Side-chain choices in a minibinder against Centromere protein N

The site on Centromere protein N (isoform 2) poses a mixed chemical problem. Aromatic side chains on its strands lie between acidic residues and a helix bearing both nonpolar and charged groups. A binder has to cover the greasy surfaces without stranding polar groups away from water.

The target sequence is: MDETVAEFIKRTILKIPMNELTTILKAWDFLSENQLQTVNFRQRKESVVQHLIHLCEEKRASISDAALLDIIYMQFHQHQKVWEVFQMSKGPGEDVDLFDMKQFKNSFKKILQRALKNVTVSFRETEENAVWIRIAWGTQYTKPNQYKPTYVVYYSQTPYAFTSSSMLRRNTPLLGQELEATGKIYLRQEEIILDITEMKKACN

The starting design, a helical minibinder of 78 residues, is: MKYTISVEDAKEILSAIEEKAKGKVLSESVKEMFKLLRGLVKKYEKAVEKGDKNGISKLQINLIIALLKRLFKIIFNN

Modelled complex:
């Protein structure tokens, strides 16, 4: 296992509260149940983390494995982030057709890799026809930064994608430009402000 | 940014949108959005009934709001 991957996994596990750790590790499913049973989760966190890193080294965890763990961590901690919503369309006033999830993932990955060299893209499909997308940004001169990724949640039966972090605004125009270039799809940032009183009045 | 909706309000608004949509020809995308929204509202209702704070996520509540807003626009503005 690369020392960079080991440090990334270590930092990710250190962020996980002890009361969530076994749940997140089971969802990650990289370490087998038998391997997890060898860990004494009642010891100090630092000792638990070192044992878990040793197990990850024995299984030769890759950057892809570490990225999946980070996605799962973010899924459990999504309430700590501000999510911006984007609506896709084919143009002004035109709705986009619903995407097949497999087709979307392939197109999305190709678009990003065409626009930027040294980009890491990872996917995790979840319930509600959602896909979680983790993008670690690099340039033609720099390796991807695994500590400042972009998270996107796309709901395949809707025109909606949710993006985390205000730092993603820097990269959101580039992502929109690439999507528009290949699929004639426009991204518009939406404010999710619901006037419940006004909507209820109109429904009566 | 505040985007919280009660389960009671979500149910009321969804019911009104569905009632207004009766008799209309709906695209497959609209039908799929209704199906997703109904499932999310039911999940939210169960989470509230059981007092399970982890039974519905903030992102799922945001999706409920986004779907309600969009379906309201489609059904009532056409």
């Amino acid at each position: 296992m690369d020392e960079t991957v080991a440090e990334f996994i270590k930092r990710t596990i250190l962020k996980i509260p002890m009361n969530e750790l076994t749940t997140i590790l089971k969802a990650w499913d990289f370490l087998s149940e038998n391997q997890l049973q060898t860990v004494n989760f009642r010891q100090r966190k630092e000792s638990v983390v070192q044992h878990l890193i040793h197990l990850c080294e024995e299984k030769r965890a890759s950057i892809s494995d570490a990225a999946l763990l980070d996605i799962i961590y973010m899924q459990f901690h999504q309430h700590q982030k501000v999510w911006e919503v984007f609506q896709m369309s084919k143009g002004p006033g035109e709705d986009v057709d619903l995407f097949d999830m497999k087709q979307f993932k392939n197109s999305f990955k190709k678009i990003l890799q065409r626009a930027l060299k040294n980009v890491t893209v990872s996917f995790r499909e979840t319930e509600e026809n959602a896909v979680w997308i983790r993008i670690a940004w690099g340039t033609q001169y720099t390796k991807p930064n695994q500590y400042k990724p972009t998270y996107v949640v796309y709901y395949s039966q809707t025109p909606y994608a949710f993006t985390s972090s205000s730092m993603l605004r820097r990269n959101t125009p580039l992502l929109g430009q690439e999507l528009e270039a290949t699929g004639k799809i426009y991204l518009r940032q939406e404010e999710i402000i619901l006037d419940i009183t006004e909507m209820k009045k109109a429904c009566n | 940014m505040k985007y919280t909706i009660s389960v009671e309000d979500a149910k009321e608004i969804l019911s009104a949108i569905e009632e207004k949509a009766k008799g209309k020809v709906l695209s497959e995308s609209v039908k799929e959005m209704f199906k997703l929204l109904r499932g999310l509202v039911k999940k939210y209702e169960k989470a509230v009934e059981k007092g399970d704070k982890n039974g519905i996520s903030k992102l799922q509540i945001n999706l409920i709001i986004a779907l309600l807003k969009r379906l309201f626009k489609i059904i009532f503005n056409n």

All structures and changes in binding described here are computed predictions, not laboratory measurements. Each step makes one mutation in the parent, the best design so far.

The first step is Phe72Val, in the binder's third helix, where the phenylalanine rests against target Met199, Ala202 and Cys203. The modelled interface deteriorates, and the starting design remains the parent. Valine reaches only Met199, and some packing elsewhere is lost too. The smaller side chain probably cannot span this stretch of target helix.

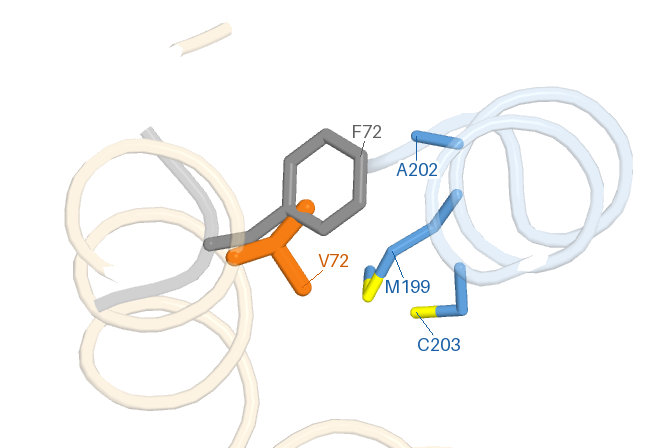
Phe72Val is shown with the old side chain in gray, the new one in orange, and target Met199, Ala202 and Cys203 in blue. Only one of the repeated predictions is pictured each time, with dashes for its possible hydrogen bonds; the text counts only contacts that most of the models share.

Met33Glu changes a second-helix residue that only grazes target Gln157, Thr158 and Pro159. By the model, this variant is more likely to bind, and it becomes the parent. The glutamate just brushes Gln157 and Pro159. Elsewhere, binder Lys58 gains a hydrogen bond to the backbone of target Lys81, while some packing and the salt bridge from binder Arg70 to target Asp95 disappear. These contacts do not clearly explain the gain.

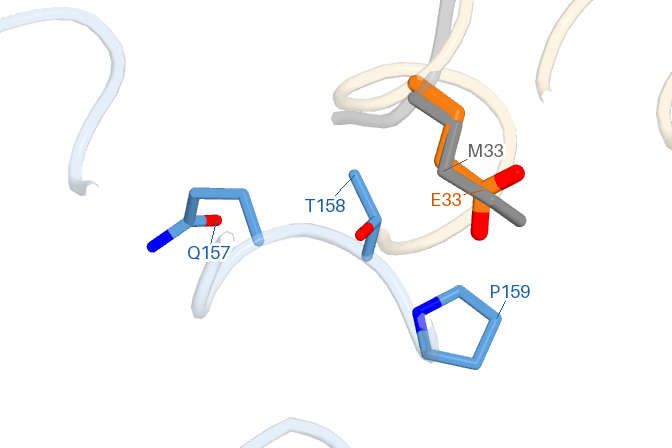
Met33Glu is shown beside target Gln157, Thr158 and Pro159.

Leu63Trp replaces a third-helix leucine that lies against target Tyr155. The modelled interface deteriorates sharply, so leucine stays. The model cannot place this variant reliably, which leaves no new contacts to interpret. One plausible cause is that the indole is too bulky for the space.

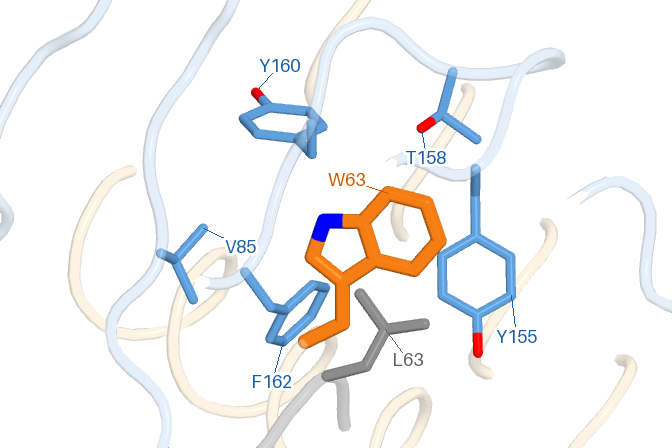
Leu63Trp is shown among target Val85, Tyr155, Thr158, Tyr160 and Phe162.

In the second helix, Leu40Arg alters a residue that touches target Glu128. The model rates the variant far less likely to bind, and it is set aside. No dependable bound arrangement emerges. Arginine beside glutamate looks attractive, but a salt bridge needs suitable geometry, and the leucine may also support the binder's own fold.

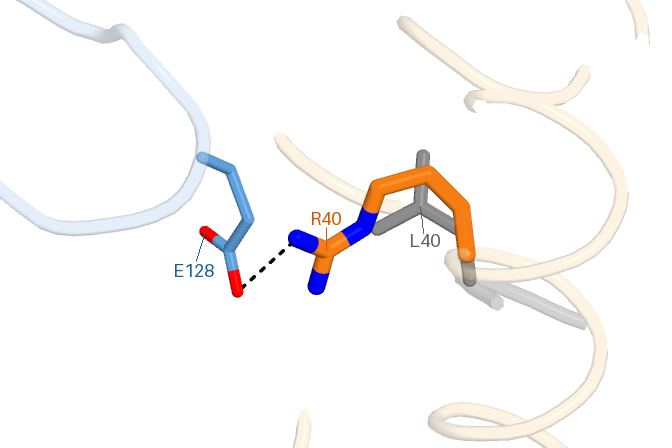
Leu40Arg is shown next to target Glu128.

Lys43Arg, a turn further along, exchanges a lysine that forms salt bridges with target Glu127 and Glu128. A large deterioration of the modelled interface follows, and the parent keeps lysine. Arginine preserves the bridges, but binder Leu40 and Gln60 lose their contacts with target Glu128, and binder Lys58 loses its bond to the target backbone. Accommodating the broader guanidinium group may disturb these other interactions.

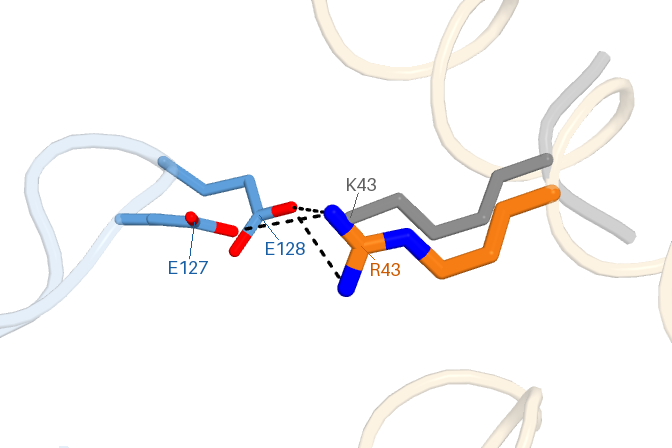
Lys43Arg is shown with target Glu127 and Glu128.

Leu63Tyr returns to the leucine that meets target Tyr155. Binding is much less likely, by the model, and the parent is unchanged. The variant's position on the target is uncertain. As with tryptophan, a rigid ring may fit poorly where a branched aliphatic side chain sat.

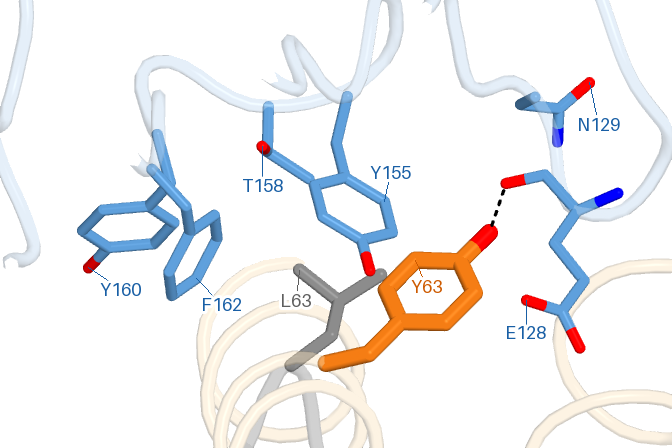
Leu63Tyr is shown with nearby target residues, including Glu128, Tyr155, Tyr160 and Phe162.

Ser29Asp adds a negative charge in the second helix, at a serine with no consistent target contact in this parent. The modelled interface deteriorates greatly, so serine is retained. Aspartate has no regular partner on the target either, and the contacts leave the result unexplained.

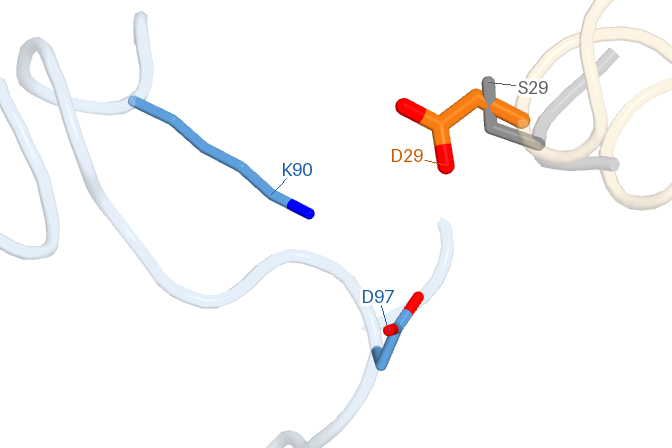
Ser29Asp is shown with target Lys90 and Asp97.

Ala66Phe enlarges a third-helix alanine that sits against target Tyr160. By the model, the design is far less likely to bind, and the mutation is dropped. The prediction gives no trustworthy placement. Alanine probably lets the helix approach the tyrosine closely, where a phenyl ring would hold it away.

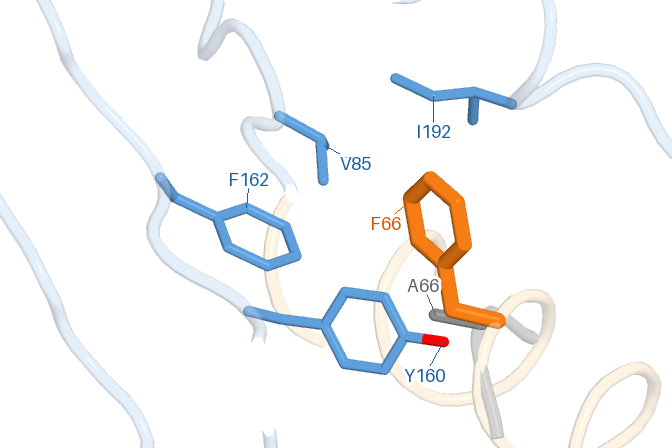
Ala66Phe is shown among target Val85, Tyr160, Phe162 and Ile192.

Gln60Glu converts an amide to an acid early in the third helix, where the glutamine hydrogen-bonds to target Glu128. The modelled interface deteriorates severely, and glutamine stays. With no reliable complex to inspect, the reason must be inferred from chemistry. Glutamate has nearly the same shape, but it lacks the amide's hydrogen-bond donor and would face a like charge.

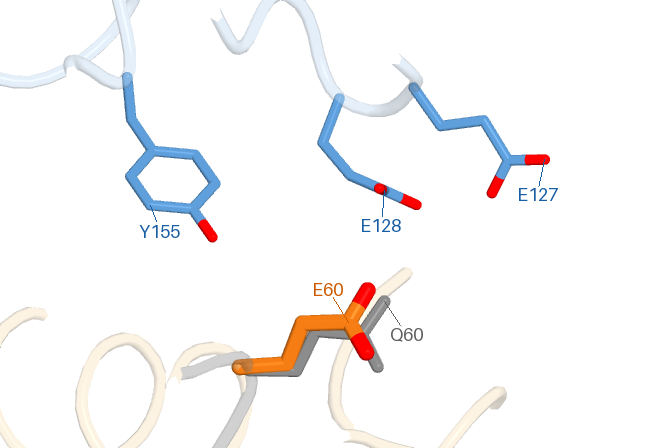
Gln60Glu is shown beside target Glu127, Glu128 and Tyr155.

Leu36Val shortens a second-helix side chain that leans on target Glu128. The modelled interface improves, and the new parent carries Val36 along with Glu33. Valine lies against target Thr158 instead. Binder Glu32 and Glu33 gain packing with target Gln157 and Pro159, respectively, although binder Glu12 loses its salt bridge to target Lys200. The shorter residue may let the helix settle closer to this target loop.

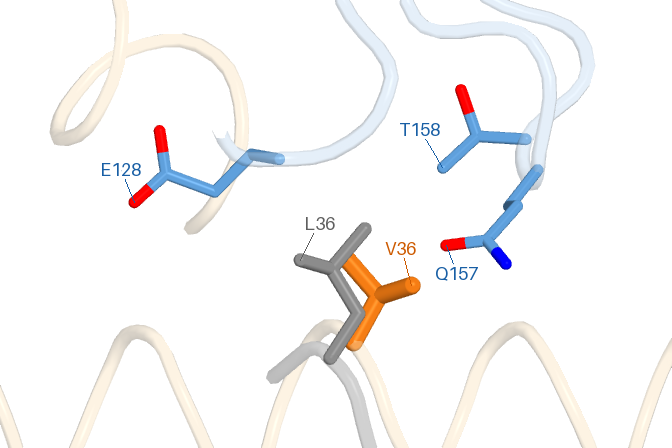
Leu36Val is shown with target Glu128, Gln157 and Thr158.

Ala66Trp revisits the alanine facing target Tyr160. This variant is much less likely to bind, by the model, and is not carried forward. Like the phenylalanine variant, it cannot be positioned with confidence. Together the two suggest that there is little room for a large ring here.

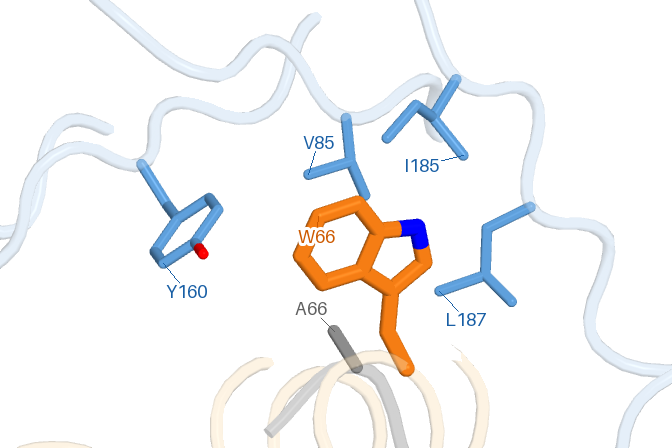
Ala66Trp is shown among target Val85, Tyr160, Ile185 and Leu187.

Leu59Asn falls near the start of the third helix. The leucine nestles among target Gln78, Trp83, Trp132, Val153 and Phe162, and its backbone hydrogen-bonds to Gln78. The model finds binding less likely, so the parent stands. Asparagine keeps only Trp83 and Phe162 as partners. Although similar in size to leucine, its polar amide is probably a poor match for this largely hydrophobic pocket.

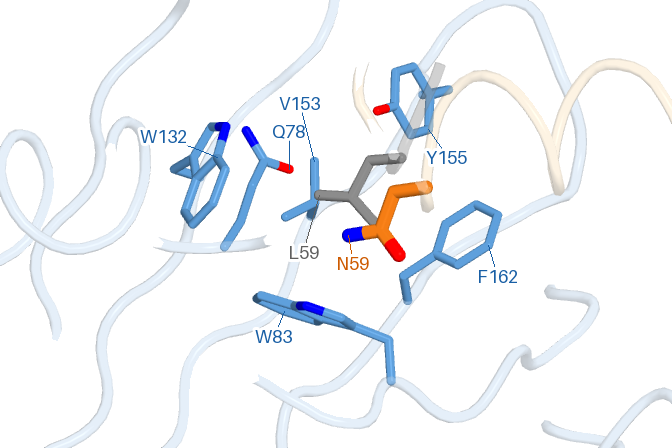
Leu59Asn is shown with target Gln78, Trp83, Trp132, Val153, Tyr155 and Phe162.

Leu63Met swaps one nonpolar side chain for another, at a leucine that in this parent touches target Tyr155, Tyr160 and Phe162. The modelled interface deteriorates steeply, and leucine is kept. No convincing bound structure is predicted. Since methionine is close to leucine in volume, bulk alone cannot explain all three replacements. The position seems to favor leucine's compact, branched shape.

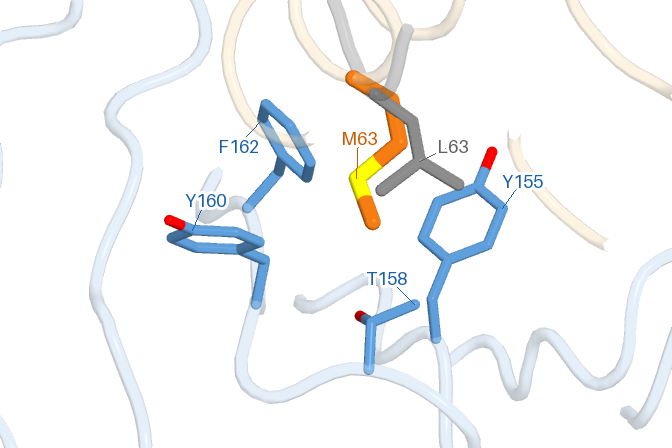
Leu63Met is shown beside target Tyr155, Thr158, Tyr160 and Phe162.

Leu59Lys puts a charge where leucine contacts target Gln78, Trp83, Trp132, Val153 and Phe162. By the model, binding becomes far less likely, and the mutation is discarded. Lysine hydrogen-bonds to Gln78 and still touches Trp83, Val153 and Phe162, but no longer Trp132. Burying a charge generally costs more than burying an amide, which may be why it fares worse than asparagine despite keeping more of the pocket's contacts.

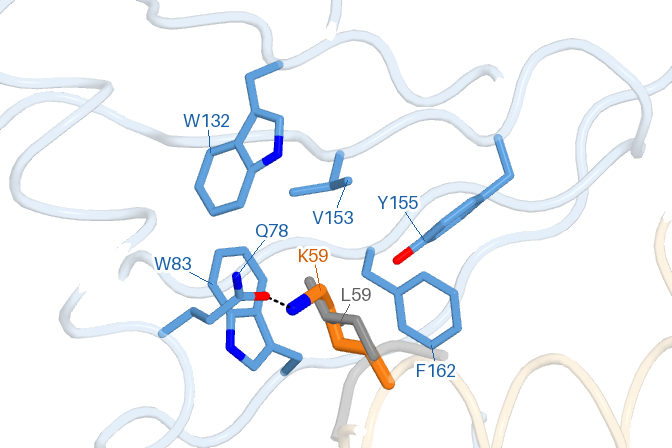
Leu59Lys is shown with target Gln78, Trp83, Trp132, Val153, Tyr155 and Phe162.

Asn62Leu changes a third-helix asparagine that rests on target Phe162. The modelled interface improves, and the mutation is kept. Leucine touches the same ring, and binder Phe76 gains contact with target Cys203. The likely reason mirrors Leu59Asn: hydrocarbon suits this aromatic surface better than an amide that must give up water to sit there.

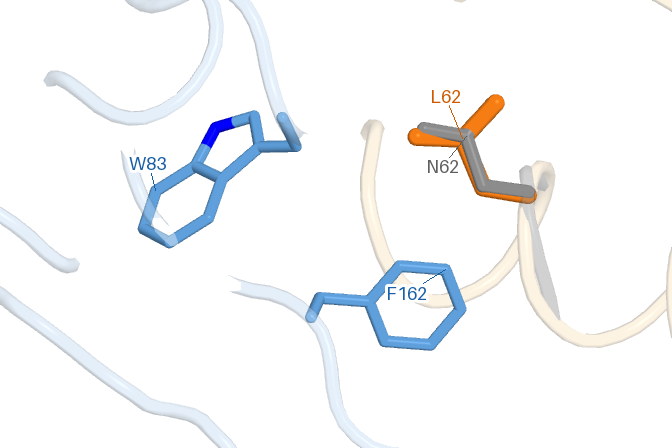
Asn62Leu is shown next to target Trp83 and Phe162.

The best design overall is Met33Glu/Leu36Val/Asn62Leu, which by the model is far more likely to bind than the start and has a confidently predicted interface. Its sequence is: MKYTISVEDAKEILSAIEEKAKGKVLSESVKEEFKVLRGLVKKYEKAVEKGDKNGISKLQILLIIALLKRLFKIIFNN

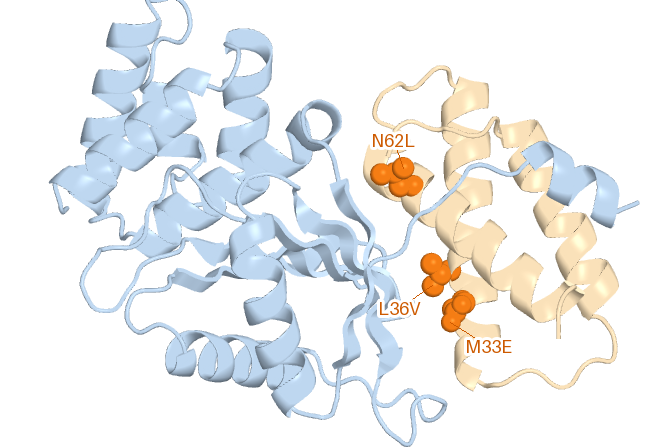
The whole final complex is shown with the target in pale blue, the binder in pale orange, and the side chains that differ from the start as orange spheres.

Against this target, the predictions favor a helix that lays compact nonpolar side chains on the aromatic strands. Binder Leu59 fills the pocket around target Trp83 and Trp132, binder Leu62 covers target Phe162, and binder Leu63 and Ala66 meet target Tyr160, with Leu63 also reaching Tyr155 and Phe162. At binder position 72, phenylalanine covers the target helix around Met199 better than valine does. Along the target loop from Gln157 to Pro159, the preferred binder residues are Val36 and, for less clear reasons, Glu33. The target's acidic Glu127 and Glu128 are best served by binder Lys43 for salt bridges, Gln60 for hydrogen bonding and Leu40 for packing.

On the binder, the predictions disfavor polar or charged residues at 59, large rings at 63 and 66, acids at 29 and 60, and arginine at 40. Even the conservative Lys43Arg and Leu63Met carry large predicted penalties, so at those positions the site appears to want a particular shape as well as a suitable charge or polarity.